The site on this YtzH-like protein from Sporolactobacillaceae poses a problem of mixed chemistry. Its largely helical surface sets nonpolar groups (leucine, methionine and a tyrosine ring) among arginine, lysine, aspartate and glutamine side chains. A binder must cover the former without leaving the latter short of polar partners.

Target sequence: MSLTANDRLNLIKDILRTHHLDGAASSSEYQQLYRTAQTLINDSNEQVTNANETLQAISDYSAKGMSLSGYDDHITENKDNLNSWLQTLNHNHPSKGWFAQRL

The starting binder is a 120-residue nanobody: QVQLQESGGGLVQAGGSLRLSCAASGSISSMDVMGWYRQAPGKQRELVAHSLRNGKTYYADSVKGRFTISRDNAKNTVYLQMNSLKPEDTAVYYCNAIKFIDDFSDYDYWGQGTQVTVSS

In silico complex, binder last:
Amino acid sequence: MSLTANDRLNLIKDILRTHHLDGAASSSEYQQLYRTAQTLINDSNEQVTNANETLQAISDYSAKGMSLSGYDDHITENKDNLNSWLQTLNHNHPSKGWFAQRL
Amino acid sequence: QVQLQESGGGLVQAGGSLRLSCAASGSISSMDVMGWYRQAPGKQRELVAHSLRNGKTYYADSVKGRFTISRDNAKNTVYLQMNSLKPEDTAVYYCNAIKFIDDFSDYDYWGQGTQVTVSS
């Protein structure tokens, strides 16, 4: 199953909002975030390329999150970054705010 | 289908070194994440190190500065260099590879494990 680039961006925003609001994340959420960010970074078609630095930062955040044992301050250390990334992505791609529930 | 086989485990005195190898039956350059995990008896499996396709690496805090993950794409092999070994590093070490398939799924490959025992 493949998403459009806009669907991928909205999925990233939804996961980042969840991390910011809940202050907690699972390994599977970090893996989804990393996968989706890397797909957007590697997609040469881009309407998201002026967000490339932000997507790379989200990729690094998620890659580190995948490596953590679940007791880390990773979300807390990144609270300001999460806000800044969401502001950048919303400015460039205004969101309708949905989360995909597909397999 | 990729098979992973670890080697290089064994018994070593505290302060010693070992190098683990993970040979893959297919190309490791196509893997999005390569990693090492370990599990001591009675404990949960824990991440030791990741190596990402773009060359970045990440380590558990307990092993930073002592362990190094690396890849040799020509040999389809991932290594874990373990220096300054401590008794608490005693565990079965597993190689792991993840290949993304689509937006919601991946293949997740595991080796059979190799025992590392560090005597005090």

Residues are numbered sequentially along each chain, not by an antibody scheme. All structures, and all judgments of whether binding rises, falls or holds, are computed rather than measured. Each trial makes one mutation in the binder and compares it with the parent, the best design up to that point.

## Trial 1: Tyr58Asn

If Tyr58Asn is made in CDR2, binding is likely to be much poorer. The parent's tyrosine rests against target Ala63 and Lys64, whereas the variant has no reliably modelled pose. Asparagine is short and neutral, and may offer neither the reach nor the charge to engage this patch.

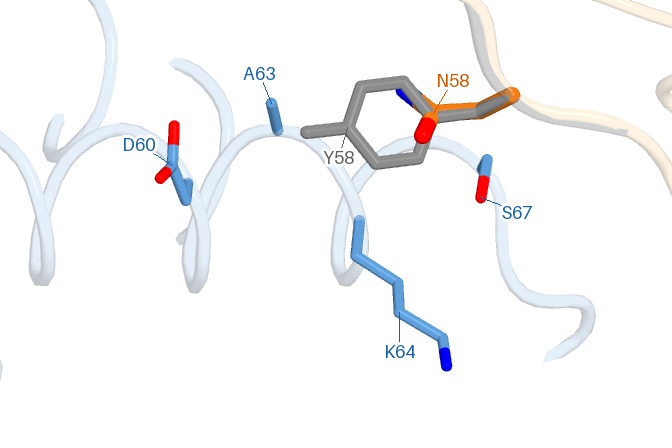
Tyr58Asn overlaid on the parent's pose near target Asp60, Ala63, Lys64 and Ser67, with the old side chain gray, the new one orange and target residues blue. Here and below, any dashes link polar atoms that lie close in one sampled model; the discussion ignores those that don't recur across predictions.

## Trial 2: Leu52Phe

Given Leu52Phe in CDR2, the variant is expected to surpass the parent. Leucine contacts only target Tyr34, while phenylalanine also reaches Ala63 and Met66, probably filling the nonpolar space between them more completely. Binder His50 trades its contact with Met66 for a hydrogen bond to target Ser67. This variant becomes the parent.

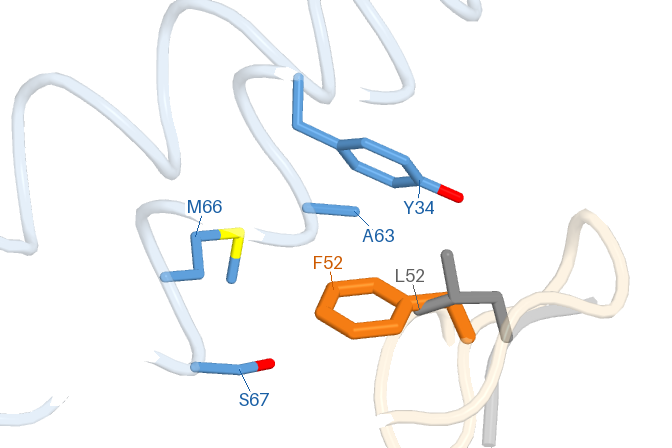
Leu52Phe with target Tyr34, Ala63, Met66 and Ser67.

## Trial 3: Phe52Tyr

Phe52Tyr brings a large predicted loss in affinity. No dependable pose replaces the phenylalanine's fit against target Tyr34, Ala63 and Met66. The only addition is a hydroxyl, which may lack room or a hydrogen-bonding partner there.

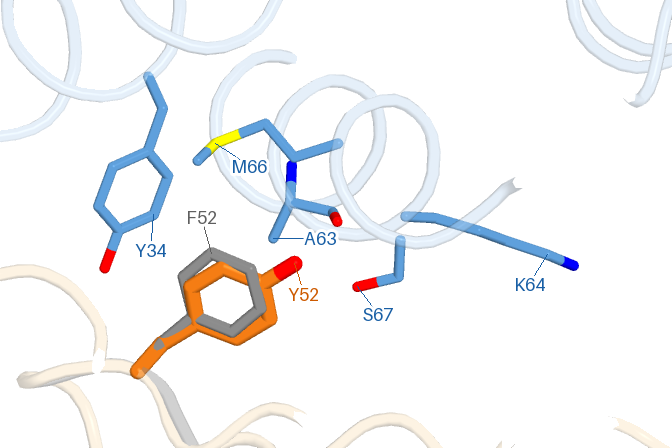
Phe52Tyr overlaid on the parent's pose near target Tyr34, Ala63 and Met66.

## Trial 4: Asp103Lys

With Asp103Lys in CDR3, predicted target engagement is sharply reduced. The aspartate forms a salt bridge with target Arg8, lies against Leu3 and makes backbone hydrogen bonds to Gln32 and Arg35. The variant cannot be placed with confidence, plausibly because lysine removes the salt bridge and brings positive charge toward the arginines.

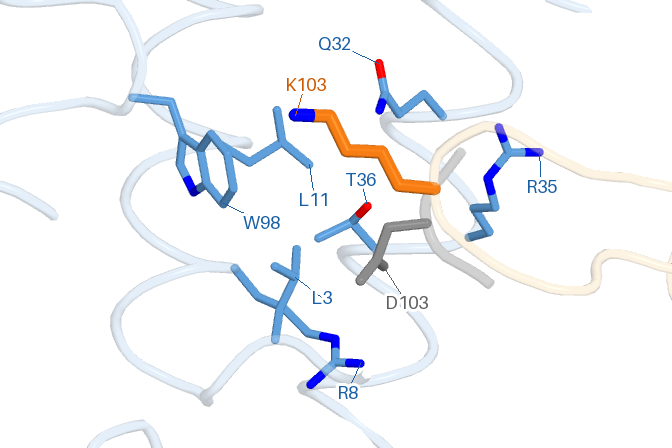
Asp103Lys overlaid on the parent's pose near target Leu3, Arg8, Gln32 and Arg35.

## Trial 5: Phe52Val

If Phe52Val is made, binding is likely to be far weaker, and the pose becomes uncertain. Valine remains nonpolar but is probably too short to span target Tyr34, Ala63 and Met66 as the ring does.

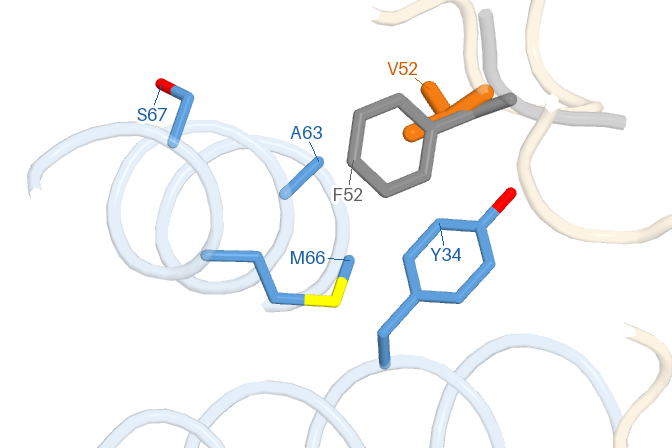
Phe52Val with target Tyr34, Ala63, Met66 and Ser67.

## Trial 6: Ser105Asp

Given Ser105Asp in CDR3, the variant is expected to bind better than the parent. Both side chains only graze target Arg35, but neighboring binder Phe104 gains a backbone hydrogen bond to that arginine. The benefit may come from a small loop adjustment or longer-range charge attraction, since no new salt bridge appears. The mutation is carried forward.

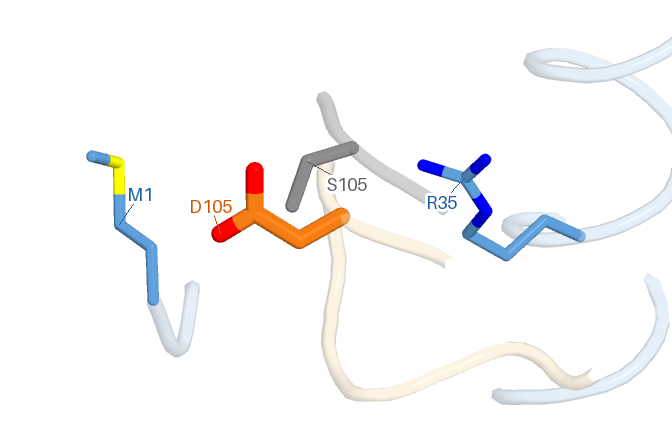
Ser105Asp with target Met1 and Arg35.

## Trial 7: Val33Ile

Val33Ile, in CDR1, produces no clear change in predicted affinity. Isoleucine turns a marginal contact with target Met66 into close packing, and binder His50 also meets Met66 again. The added contact brings no evident advantage, so the parent keeps valine.

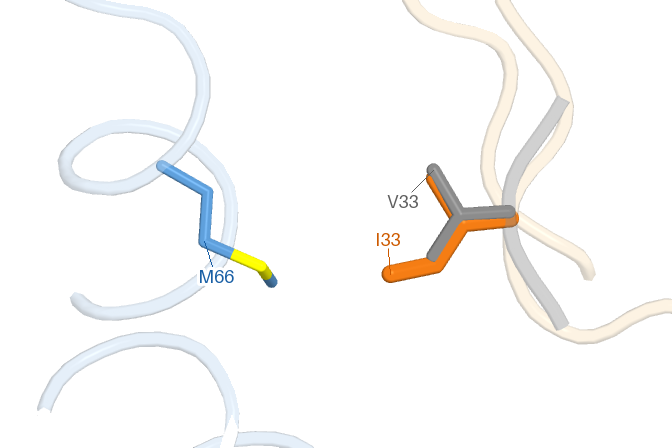
Val33Ile with target Met66.

## Trial 8: Phe100Ile

With Phe100Ile in CDR3, modelled engagement falls steeply. Phenylalanine lies against target Gln31, Tyr34 and Arg35, and the variant has no trustworthy pose. A flat ring can pair with both tyrosine and arginine in ways that a branched aliphatic group probably cannot.

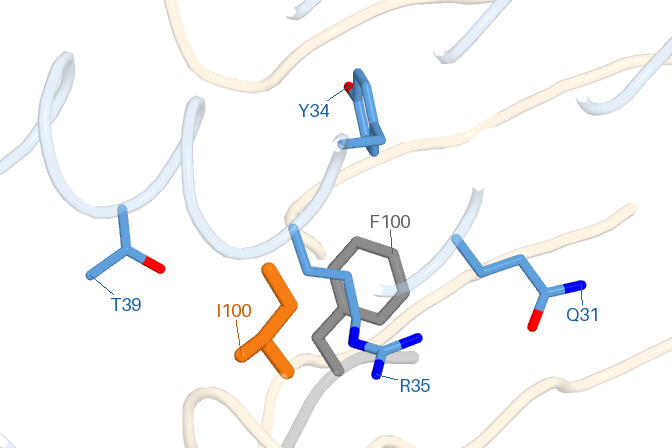
Phe100Ile with target Gln31, Tyr34 and Arg35.

## Trial 9: Phe100Leu

If Phe100Leu is made, binding is likely to be much poorer, again with an unresolved pose. Moving the branch point does not restore the fit against target Gln31, Tyr34 and Arg35, suggesting that the ring's size or aromatic character matters beyond hydrophobicity.

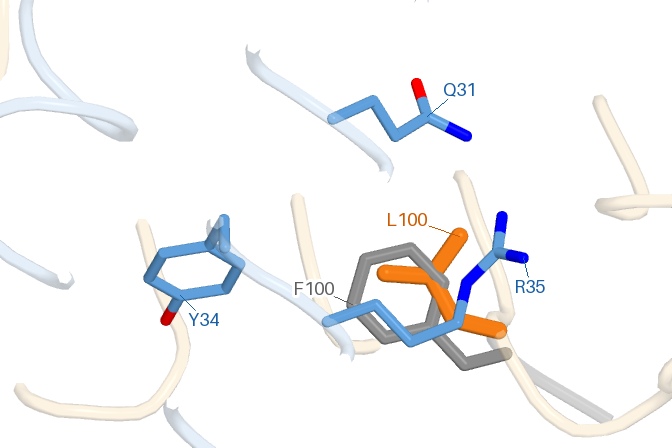
Phe100Leu overlaid on the parent's pose near target Gln31, Tyr34 and Arg35.

## Trial 10: Arg53Ser

Given Arg53Ser in CDR2, the variant is expected to outperform the parent. Arginine hardly meets target Tyr34, whereas serine hydrogen-bonds to it through both side chain and backbone. Binder Asn54 now packs against Tyr34, makes a backbone hydrogen bond to it and also bonds to target Ser59. The smaller residue apparently lets the loop settle closer. This variant is the new parent.

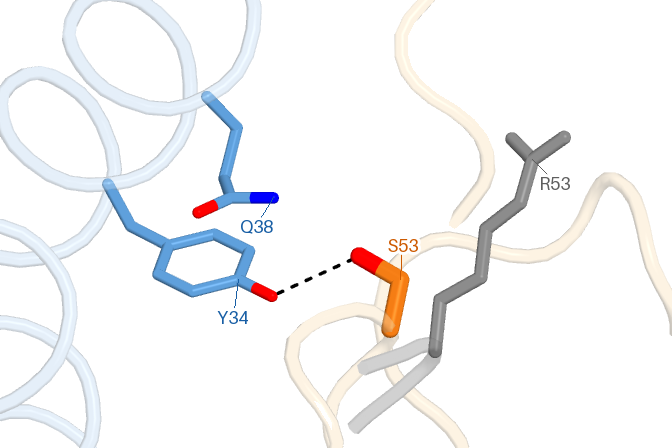
Arg53Ser with target Tyr34 and Gln38.

## Trial 11: Asp102Gly

Asp102Gly, in CDR3, leaves predicted affinity about the same. Aspartate touches target Met1 and hydrogen-bonds to its backbone; glycine merely brushes Arg35, and binder Phe104 loses contact with target Leu11. The grip on the chain terminus, which may be mobile, seems dispensable. The parent stands.

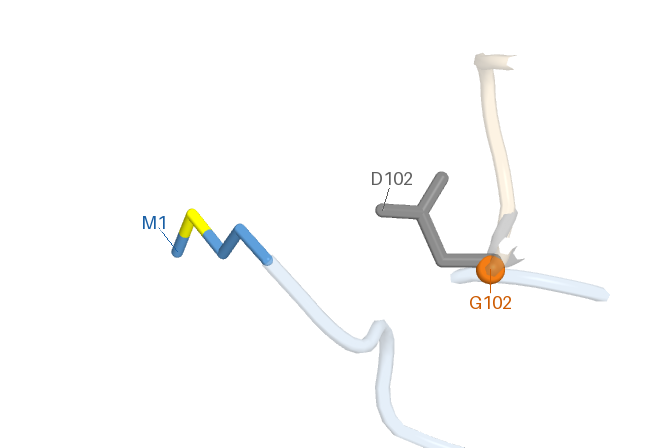
Asp102Gly with target Met1.

## Trial 12: Phe52Gln

With Phe52Gln, predicted engagement is greatly reduced and no convincing pose emerges. Glutamine has length, but its flexible, polar side chain is presumably a poor substitute for a ring among target Tyr34, Ala63 and Met66.

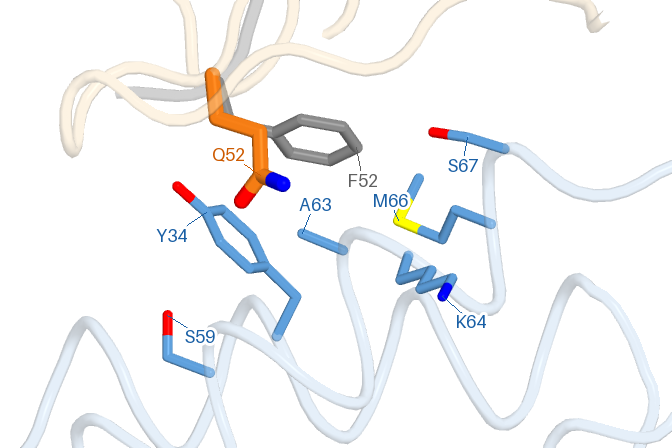
Phe52Gln overlaid on the parent's pose near target Tyr34, Ala63 and Met66.

## Trial 13: Tyr58Arg

If Tyr58Arg is made, binding is likely to be far poorer. In this parent, tyrosine hydrogen-bonds to the backbone of target Asp60 and covers Ala63, Lys64 and Ser67. The variant lacks a reliable pose, possibly because arginine is repelled by Lys64.

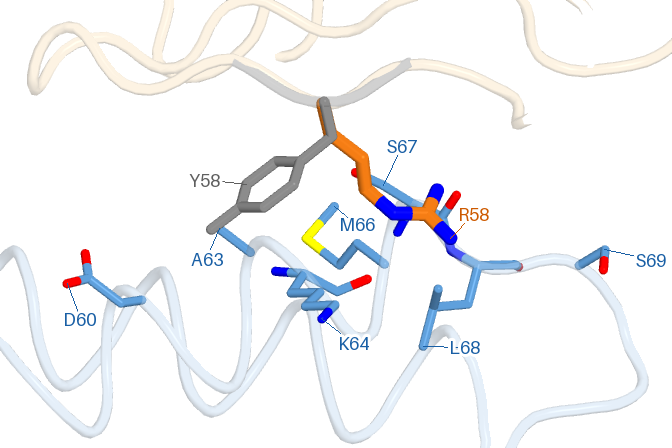
Tyr58Arg overlaid on the parent's pose near target Asp60, Ala63, Lys64 and Ser67.

## Trial 14: Asp106Arg

Given Asp106Arg in CDR3, the variant is expected to roughly equal the parent. The salt bridge to target Arg35 disappears, as does the contact of binder Phe104 with target Leu11. Arginine keeps a hydrogen bond to target Gln31 and adds packing against it, which may compensate. The mutation is not retained.

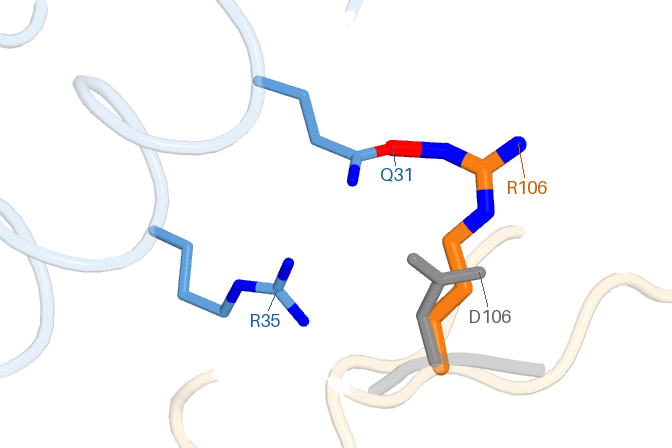
Asp106Arg with target Gln31 and Arg35.

## Trial 15: Tyr58Glu

Tyr58Glu yields no appreciable change in predicted affinity. Glutamate gives up tyrosine's contacts with target Asp60 and Ala63, but still lies against Lys64 and Ser67 and forms a salt bridge with Lys64. Binder Lys56 picks up Ala63, while binder Asn54 loses its bond to target Ser59. Charge pairing appears able to replace ring packing here, although the parent keeps tyrosine.

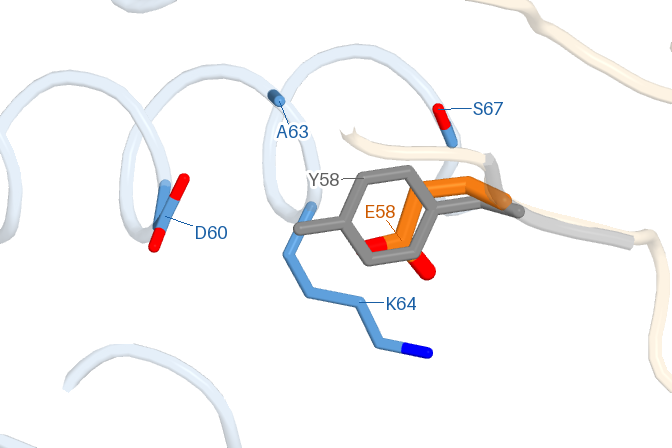
Tyr58Glu with target Asp60, Ala63, Lys64 and Ser67.

## Trial 16: Lys56Gln

With Lys56Gln in CDR2, modelled engagement is comparable to the parent's. Both residues lie against target Asp60. The starting design's salt bridge here is already absent in the parent, which may explain why the charge matters little. Lysine stays.

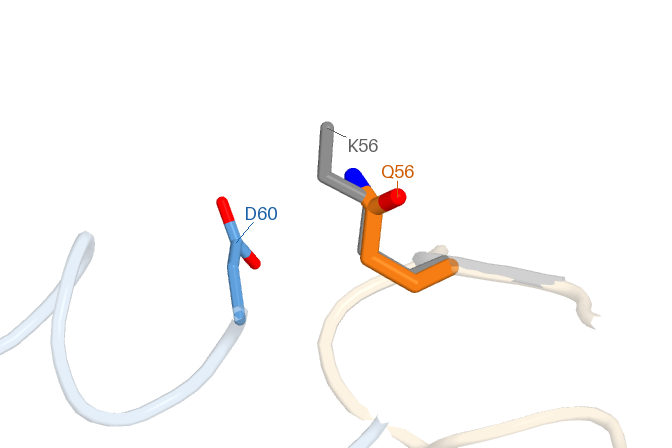
Lys56Gln with target Asp60.

## Trial 17: Asp103Gly

If Asp103Gly is made, binding is likely to be much weaker. Aspartate ties together target Met1, Ser2, Leu3, Arg8, Gln32 and Arg35, while glycine only skims Gln32. Binder Phe104 loses target Leu3 and Leu11, and binder Asp102 loses its bond to Met1. New contacts from binder Phe100 to target Met66 and from Asp102 to Arg35 do not make up the deficit. Removing the side chain is thus costly even without charge reversal, suggesting that it anchors the loop.

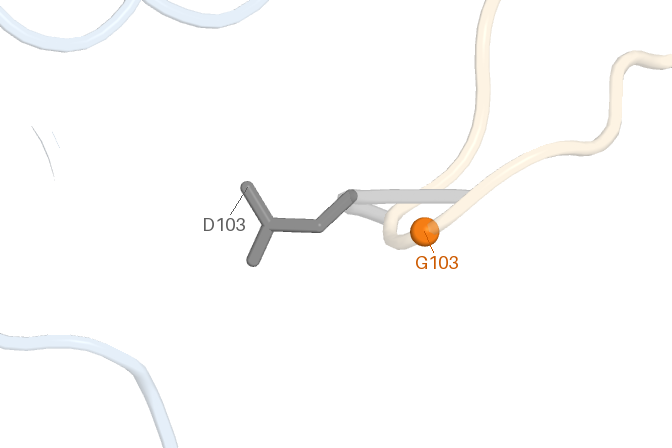
Asp103Gly with the parent overlaid on the variant's pose and no target residue near enough to draw.

## Trial 18: Phe104Trp

Given Phe104Trp in CDR3, the variant is expected to match the parent. Tryptophan preserves the packing against target Leu3, Leu11 and Gln32 and the backbone hydrogen bond to Arg35. Its position no longer contacts target Met1, and binder Asp102 loses its hydrogen bond there. The larger ring seems to fit without adding anything, so phenylalanine is kept.

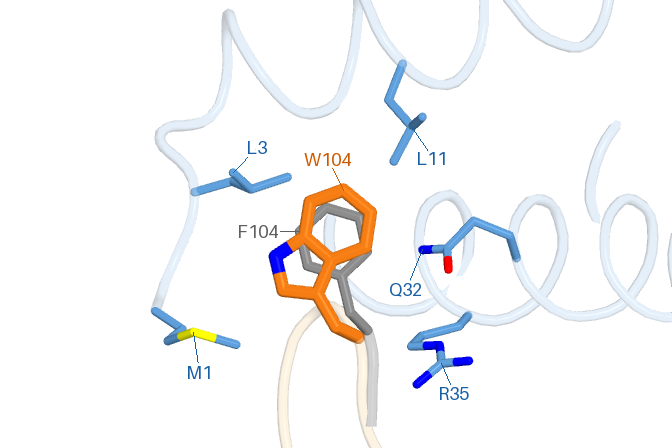
Phe104Trp with target Met1, Leu3, Leu11, Gln32 and Arg35.

## Final design and site preferences

The best design is Leu52Phe + Arg53Ser + Ser105Asp, from Trial 10. It is predicted to bind far better than the starting nanobody, with a confidently modelled interface.

Final sequence: QVQLQESGGGLVQAGGSLRLSCAASGSISSMDVMGWYRQAPGKQRELVAHSFSNGKTYYADSVKGRFTISRDNAKNTVYLQMNSLKPEDTAVYYCNAIKFIDDFDDYDYWGQGTQVTVSS

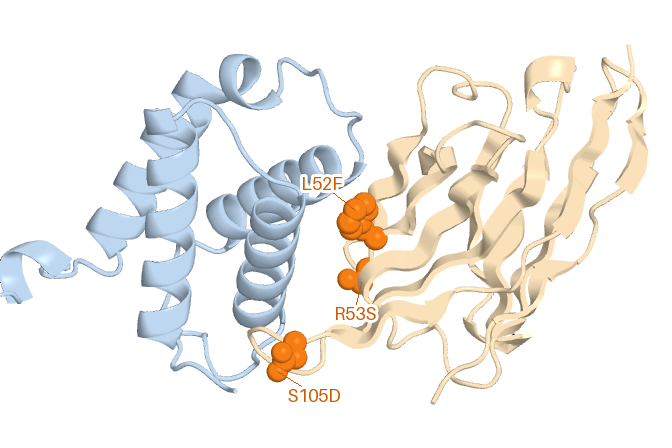
The final complex, with the target pale blue, the binder pale orange and the side chains that differ from the start as orange spheres.

The predictions favor a binder that flanks target Tyr34 with phenylalanines. Binder Phe52 extends to target Ala63 and Met66; leucine does less well there, and valine, glutamine and tyrosine much worse. Binder Phe100 extends to target Gln31 and Arg35, and neither leucine nor isoleucine replaces it. A small hydrogen-bonding serine at binder position 53 is preferred to arginine and appears to bring Asn54 into the interface.

In CDR3, the predictions favor Asp103 paired with target Arg8, an aromatic residue at position 104 against target Leu3 and Leu11, and aspartate over serine at 105. Binder position 58, facing target Lys64, accepts either tyrosine's packing or glutamate's complementary charge. Binder positions 33, 56, 102 and 106 each tolerate the one substitution tried, so their contacts seem less decisive.

The changes to avoid, by these predictions, are loss of the ring at binder position 52 or 100, an added hydroxyl at 52, asparagine or arginine at 58, and removal or reversal of the charge at 103.